Our target is a putative MarR family transcriptional regulator from Methanocella: MAKFILVMVFLIEQRWSYYIGKDLEEDGITTKQWLMALVIANGFKHAPSIQEVADAMSTTHQNVKQIASGMERQGLMRLERDEKNKRIIRLRVTEHCFRLFKSREEGDVRAVLSMFENISDDELRALFNVIAKMEHRADELYEGAKAMRKAKEC

Our starting design is a 78-residue minibinder: GVEFTEEEIERLYKAFKRAVELSKTDPYYGRALYKMIIFLLQHYSGNIYIEDDVTYEEFKELIEKYPSLWHKLLLRLV

Co-folded model of the target and the binder:
Amino acid sequence: MAKFILVMVFLIEQRWSYYIGKDLEEDGITTKQWLMALVIANGFKHAPSIQEVADAMSTTHQNVKQIASGMERQGLMRLERDEKNKRIIRLRVTEHCFRLFKSREEGDVRAVLSMFENISDDELRALFNVIAKMEHRADELYEGAKAMRKAKEC
Amino acid sequence: GVEFTEEEIERLYKAFKRAVELSKTDPYYGRALYKMIIFLLQHYSGNIYIEDDVTYEEFKELIEKYPSLWHKLLLRLV
Repeated sequence: MAKFILVMVFLIEQRWSYYIGKDLEEDGITTKQWLMALVIANGFKHAPSIQEVADAMSTTHQNVKQIASGMERQGLMRLERDEKNKRIIRLRVTEHCFRLFKSREEGDVRAVLSMFENISDDELRALFNVIAKMEHRADELYEGAKAMRKAKEC
Repeated sequence: GVEFTEEEIERLYKAFKRAVELSKTDPYYGRALYKMIIFLLQHYSGNIYIEDDVTYEEFKELIEKYPSLWHKLLLRLV
């Protein structure tokens, strides 16, 4: 059973990513830009640094900077040097980005509800509890794999 | 528009404060619940940051200023 669930998690992610990406094309944004805007806008209690976003998204500083710079060119993001430490770049979504996400709100809610169609509220709560345990274990395995790779490079 | 009754805002606030406390003692479910509630309360409003020690009146002002369909969905769970 566990092997099958593992495979299905990967396939579900790919299918949902395709669906979301198609929906975003009409607004001229990529799935990567959409996800980054959500993490920055909703996931922090301050304007995060590039490194804080990279850590939160399990990716590199370079990858975050590249996507955020593209969003800045589209007027969706501001990259600003921290006043106390000029080596730190802070990321903030723009008012244009906020208005874009607000204009999408009803459609995005419908899309999320469609993804969980035929799942009861009780099943969704049970799934949330299981996902929380799986996410914690996945983080441990991820950090362990990074530590092992770094040791081999030495 | 999206509008909330006083009772609905109170339910959101109570759910948030319970999640803050649970996150201190439950590193799996409690932490995940706190992150989900923050993510839904702060969603696409972009410039709303909700502190753990927020008062009810401060919380109510934020919800009324930036009402969201994501807040309505959160109410189904709390």

The site is mostly helical. The binder's second helix lies against target Leu38, Asn42, Phe101, Phe128 and His136, the following loop meets target Lys45, and its fourth helix reaches from target Glu105 to Asp121. All the structures and binding effects here are computed, not measured. Every mutation is in the binder, and each variant is built on and compared with the baseline, the best design so far.

## Variant 1: positions 43 and 70

Once we change histidine 43 to glutamine and tryptophan 70 to methionine, the binder is predicted to grip more loosely. Gln43 still touches target Asn42. But where Trp70 covers target Asp108, Val109 and Val112, Met70 reaches only Val109, so losing the broad ring may be the cost. We keep neither mutation.

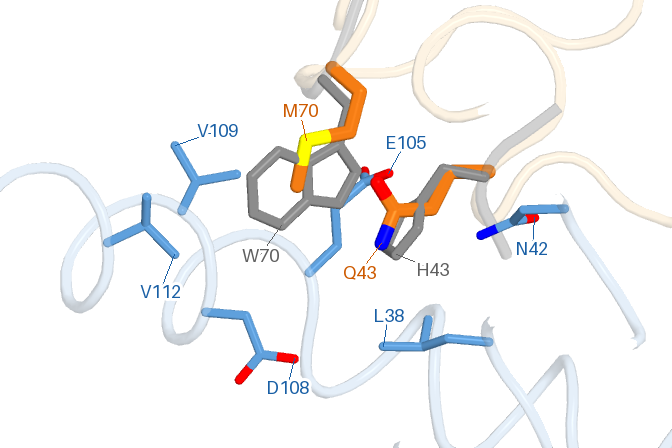
Tryptophan 70 to methionine and histidine 43 to glutamine, with old side chains gray, new ones orange, and target residues, including Asn42 and Val109, blue. In every panel, a dashed line is a polar contact in that particular model; only those that persist from model to model count as bonds in the text.

## Variant 2: positions 67 and 73

After changing proline 67 to glutamine and leucine 73 to asparagine, we predict a far weaker hold, and discard both. No reliable bound structure emerges. In the baseline, Pro67's backbone bonds to target Lys102, and Leu73 rests on target Val109 and Leu113, a greasy patch that probably suits polar asparagine poorly.

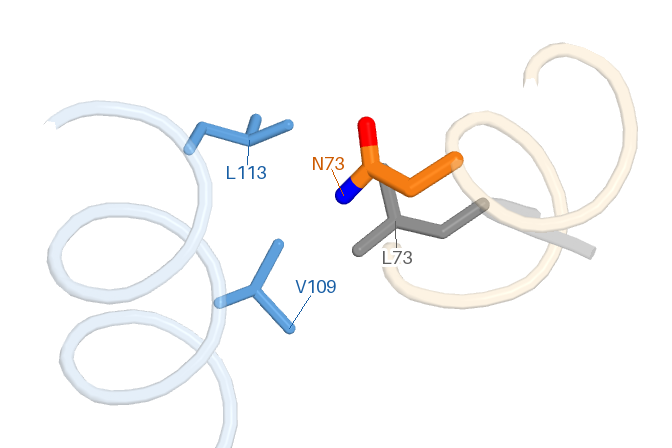
Leucine 73 to asparagine, beside target Val109 and Leu113.

## Variant 3: positions 45 and 49

With serine 45 to proline and tyrosine 49 to tryptophan, binding is expected to stay level. Pro45 settles against target Phe98, while Trp49 covers target Phe44, Lys45 and His46 much as tyrosine does. The bigger ring seems to add little, and the baseline stands.

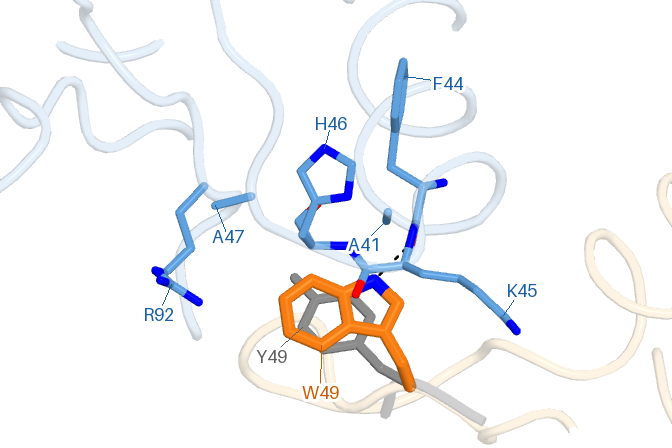
Tyrosine 49 to tryptophan, beside target Phe44, Lys45 and His46.

## Variant 4: positions 38 and 76

Isoleucine 38 to leucine with arginine 76 to methionine seems very unfavorable to predicted binding, so we drop both. In the baseline, Ile38 only grazes target Asn42 and Lys45, while Arg76 forms a salt bridge with target Asp121. Methionine cannot supply that charge, but without a trustworthy structure we cannot apportion blame.

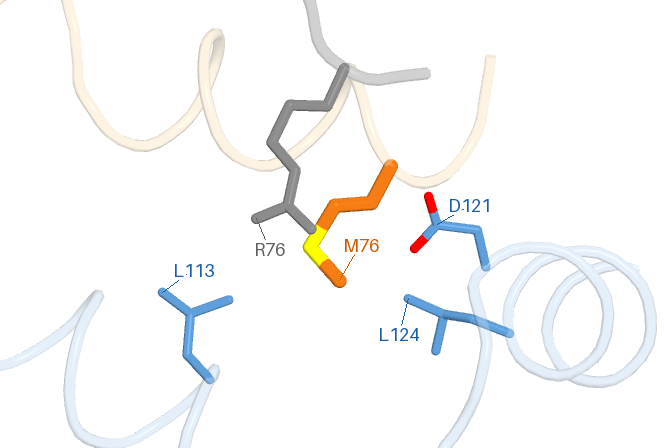
Arginine 76 to methionine, near target Leu113, Asp121 and Leu124.

## Variant 5: positions 44 and 76

Change tyrosine 44 to isoleucine and arginine 76 to lysine, and the modelled grip is about as tight as before. Ile44 trades target Phe101, Lys102 and Glu105 for Phe98. Lys76 loses the salt bridge, suggesting that this loss alone does not explain the previous result. The baseline stays.

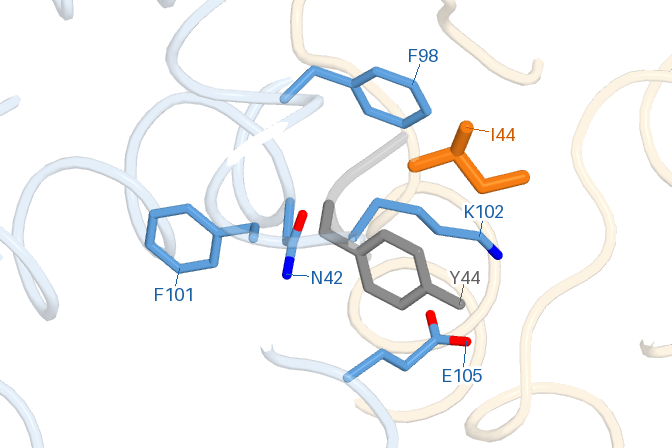
Tyrosine 44 to isoleucine, near target Phe98, Phe101 and Glu105.

## Variant 6: positions 32 and 54

After alanine 32 to methionine and valine 54 to methionine, the binder is predicted to hold on more tightly. Met32 keeps target Phe128 and Ala132 and extends to Glu135, which also gains a salt bridge from binder Arg31. Loop position 54 makes no lasting contact either way, so better filling at 32 is the likelier explanation, though not an isolated one. Both mutations enter the baseline.

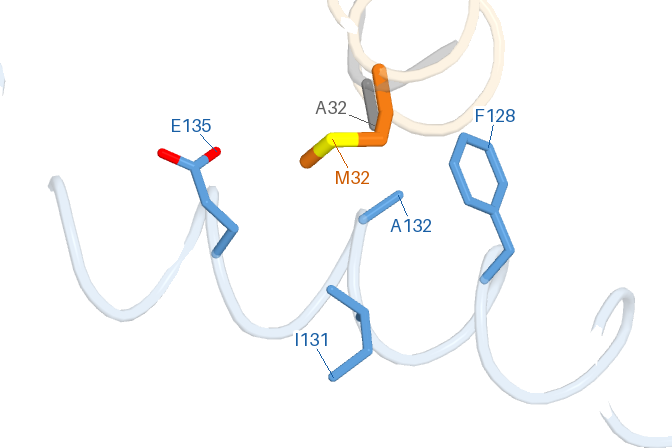
Alanine 32 to methionine, against target Phe128, Ala132 and Glu135.

## Variant 7: positions 44 and 69

With tyrosine 44 to glutamate and leucine 69 to phenylalanine, we expect binding to decrease. Glu44 brings a negative charge close to target Glu105, and both Phe69 and binder Leu73 lose touch with target Val109. Repulsion and poorer packing could each contribute, and we keep neither mutation.

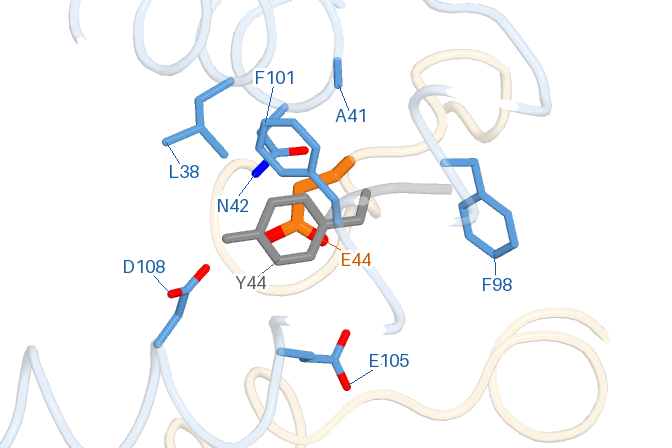
Tyrosine 44 to glutamate, near target Leu38, Phe101 and Glu105.

## Variant 8: positions 39 and 50

Phenylalanine 39 to isoleucine with isoleucine 50 to methionine appears unfavorable to computed binding. Phe39 spans target Leu38 and Asn42, whereas the shorter Ile39 misses Leu38. Met50 preserves the backbone hydrogen bond to target Lys45, so suspicion falls mainly on the missing ring. We leave both behind.

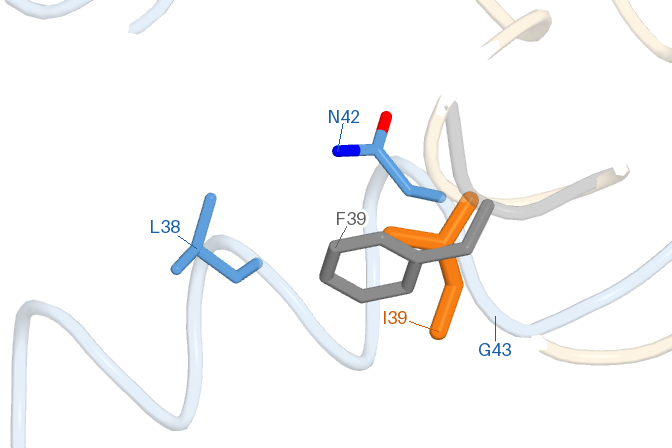
Phenylalanine 39 to isoleucine, beside target Leu38 and Asn42.

## Variant 9: positions 34 and 46

Once we mutate tyrosine 34 to phenylalanine and glycine 46 to tyrosine, the predicted grip loosens. Without its hydroxyl, residue 34 cannot hydrogen-bond to target Lys45. Tyr46 gains contact with target Phe98, but replacing a flexible glycine may strain the loop. The baseline is unchanged.

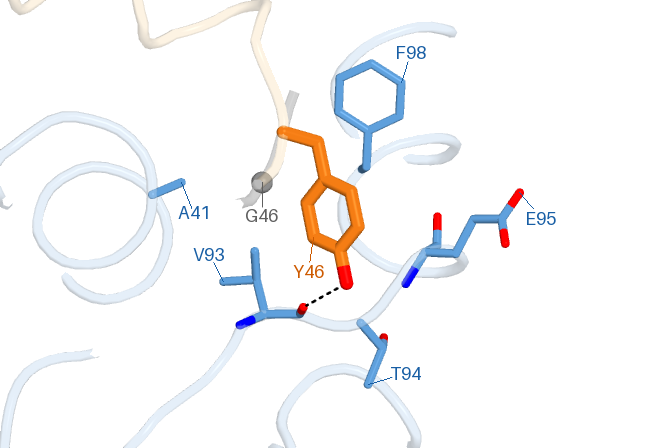
Glycine 46 to tyrosine, near target Ala41, Val93 and Phe98.

## Variant 10: positions 45 and 49

After serine 45 to isoleucine and tyrosine 49 to phenylalanine, the modelled hold is about the same. Ile45 finds no stable partner. Phe49 loses a hydrogen bond to target Ala47 but still lies against Phe44, Lys45 and His46, so the hydroxyl looks dispensable. Neither mutation is retained.

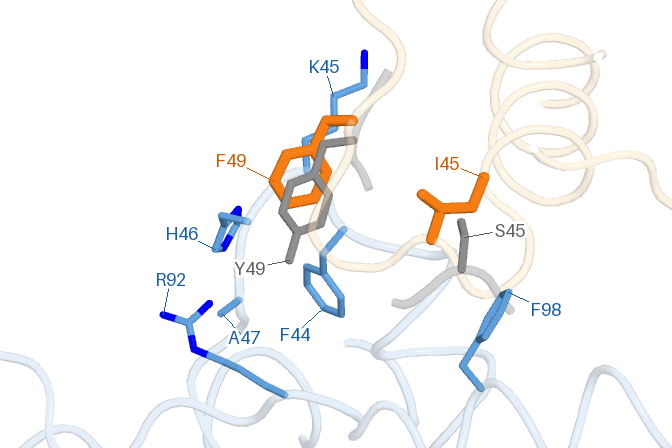
Tyrosine 49 to phenylalanine and serine 45 to isoleucine, with target Lys45, His46 and Phe98.

## Variant 11: positions 40 and 77

With leucine 40 to valine and leucine 77 to tyrosine, binding is expected to increase. Neither leucine steadily touches the target, nor does Val40. Tyr77, however, lies against target Asp121, Leu124 and Arg125 and hydrogen-bonds to Asp121. A ring with a polar tip plausibly suits this partly greasy, partly charged patch. We carry both forward.

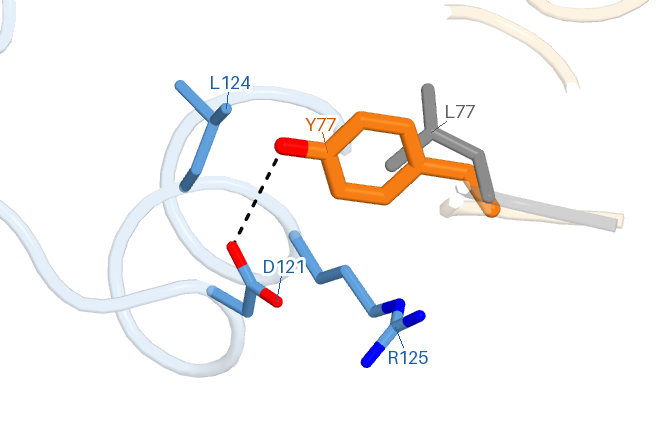
Leucine 77 to tyrosine, with target Asp121, Leu124 and Arg125.

## Variant 12: positions 42 and 56

Glutamine 42 to asparagine with tyrosine 56 to phenylalanine seems inconsequential for predicted binding. The shorter amide still reaches the backbone of target Asn42 and Phe44, and position 56, in the third helix, stays out of the interface. We keep the baseline.

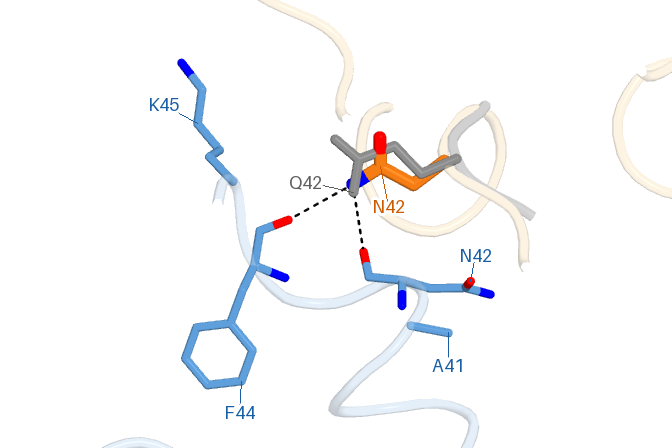
Glutamine 42 to asparagine, beside target Asn42 and Phe44.

## Variant 13: positions 44 and 47

Change tyrosine 44 to valine and asparagine 47 to phenylalanine, and the computed grip stays much the same. Val44 nestles against target Leu38, Ala41 and Phe101. Phe47 gives up target Arg92 and a hydrogen bond to Val93, touching Glu95 instead. Gains and losses may cancel, and we pass over this pair.

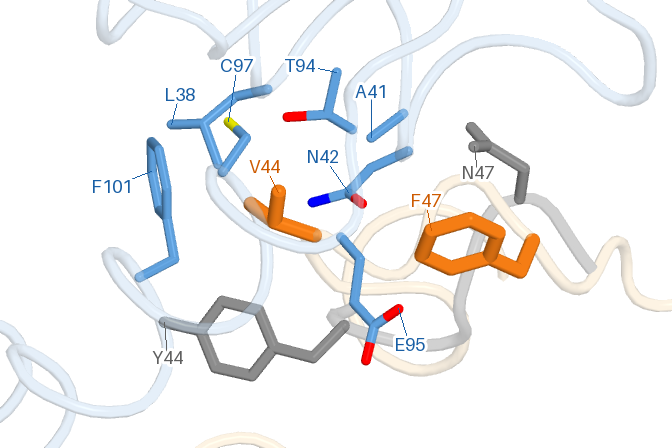
Tyrosine 44 to valine and asparagine 47 to phenylalanine, with target Leu38, Glu95 and Phe101.

## Variant 14: positions 49 and 67

After tyrosine 49 to valine and proline 67 to tyrosine, the binder is predicted to hold about as tightly as the baseline, which stays. Tyr67 keeps the backbone bond to target Lys102. Val49 touches only target Lys45, which loses its bonds to binder Tyr34 and Asp52 but gains one to binder Gln42, perhaps in compensation.

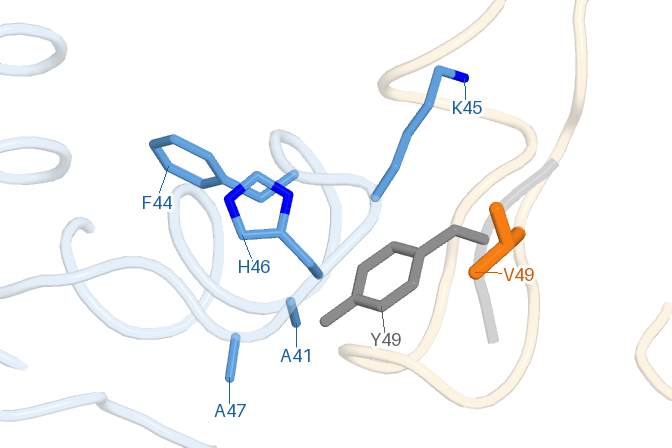
Tyrosine 49 to valine, near target Phe44, Lys45 and His46.

## Variant 15: positions 28 and 52

With tyrosine 28 to glycine and aspartate 52 to valine, expected binding falls, and we keep neither. Gly28 forfeits the ring's contact with target Lys133 and His136, and Val52 loses the salt bridge to target Lys45. That bridge also vanishes in the previous variant at no net cost, which hints that Tyr28 matters more.

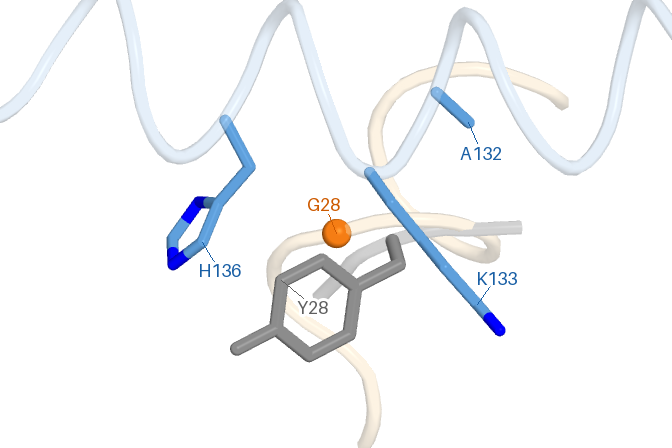
Tyrosine 28 to glycine, near target Ala132, Lys133 and His136.

## Variant 16: positions 44 and 71

Tyrosine 44 to valine with histidine 71 to isoleucine appears favorable to predicted binding, and we adopt both. Val44 lets go of target Phe98 and Phe101, and neither new residue makes lasting contact. Neighboring binder His43 engages target Asn42 more fully, but the contacts do not clearly explain the gain.

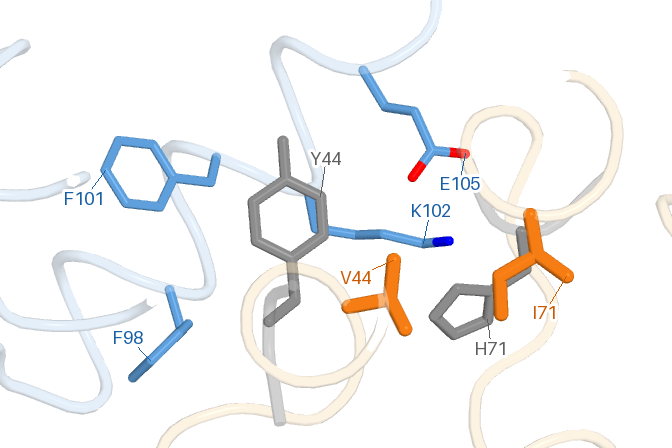
Tyrosine 44 to valine and histidine 71 to isoleucine, with target Phe98, Phe101 and Glu105.

## What this target wants

The best design combines the mutations of variants 6, 11 and 16. It has a confidently modelled interface and is predicted to bind far better than the start: GVEFTEEEIERLYKAFKRAVELSKTDPYYGRMLYKMIIFVLQHVSGNIYIEDDMTYEEFKELIEKYPSLWIKLLLRYV

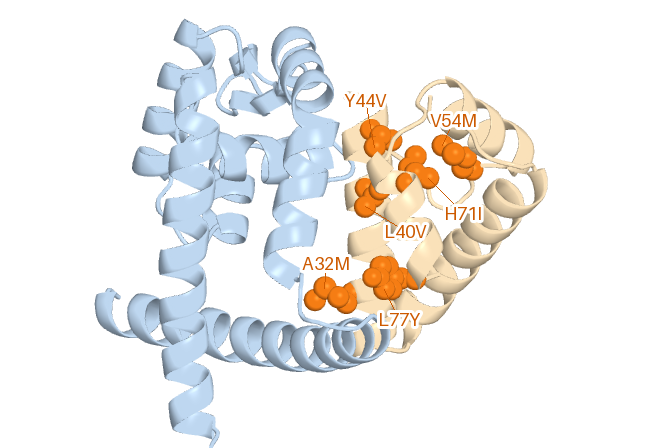
The final complex, with the target pale blue, the binder pale orange, and side chains that differ from the start as orange spheres.

Because the mutations come in pairs, our lessons about single positions are inferences. On the binder's second helix, the predictions favor substantial packing side chains: Tyr28 against target His136, Met32 across target Phe128 and Ala132, and Phe39 against target Leu38. On the fourth, they favor hydrophobic Leu69, Trp70 and Leu73 around target Val109, with Tyr77 offering both ring and hydroxyl near target Asp121.

Around target Asn42 and Lys45, they favor polar partners, such as binder Tyr34, His43 and an amide at 42. Binder positions 45 and 49 are forgiving, and 44 accepts smaller hydrophobic residues. The predictions argue against an acid near target Glu105, bulk at binder Gly46, a polar residue at binder position 73, and trimming the rings at binder positions 28, 39 and 70.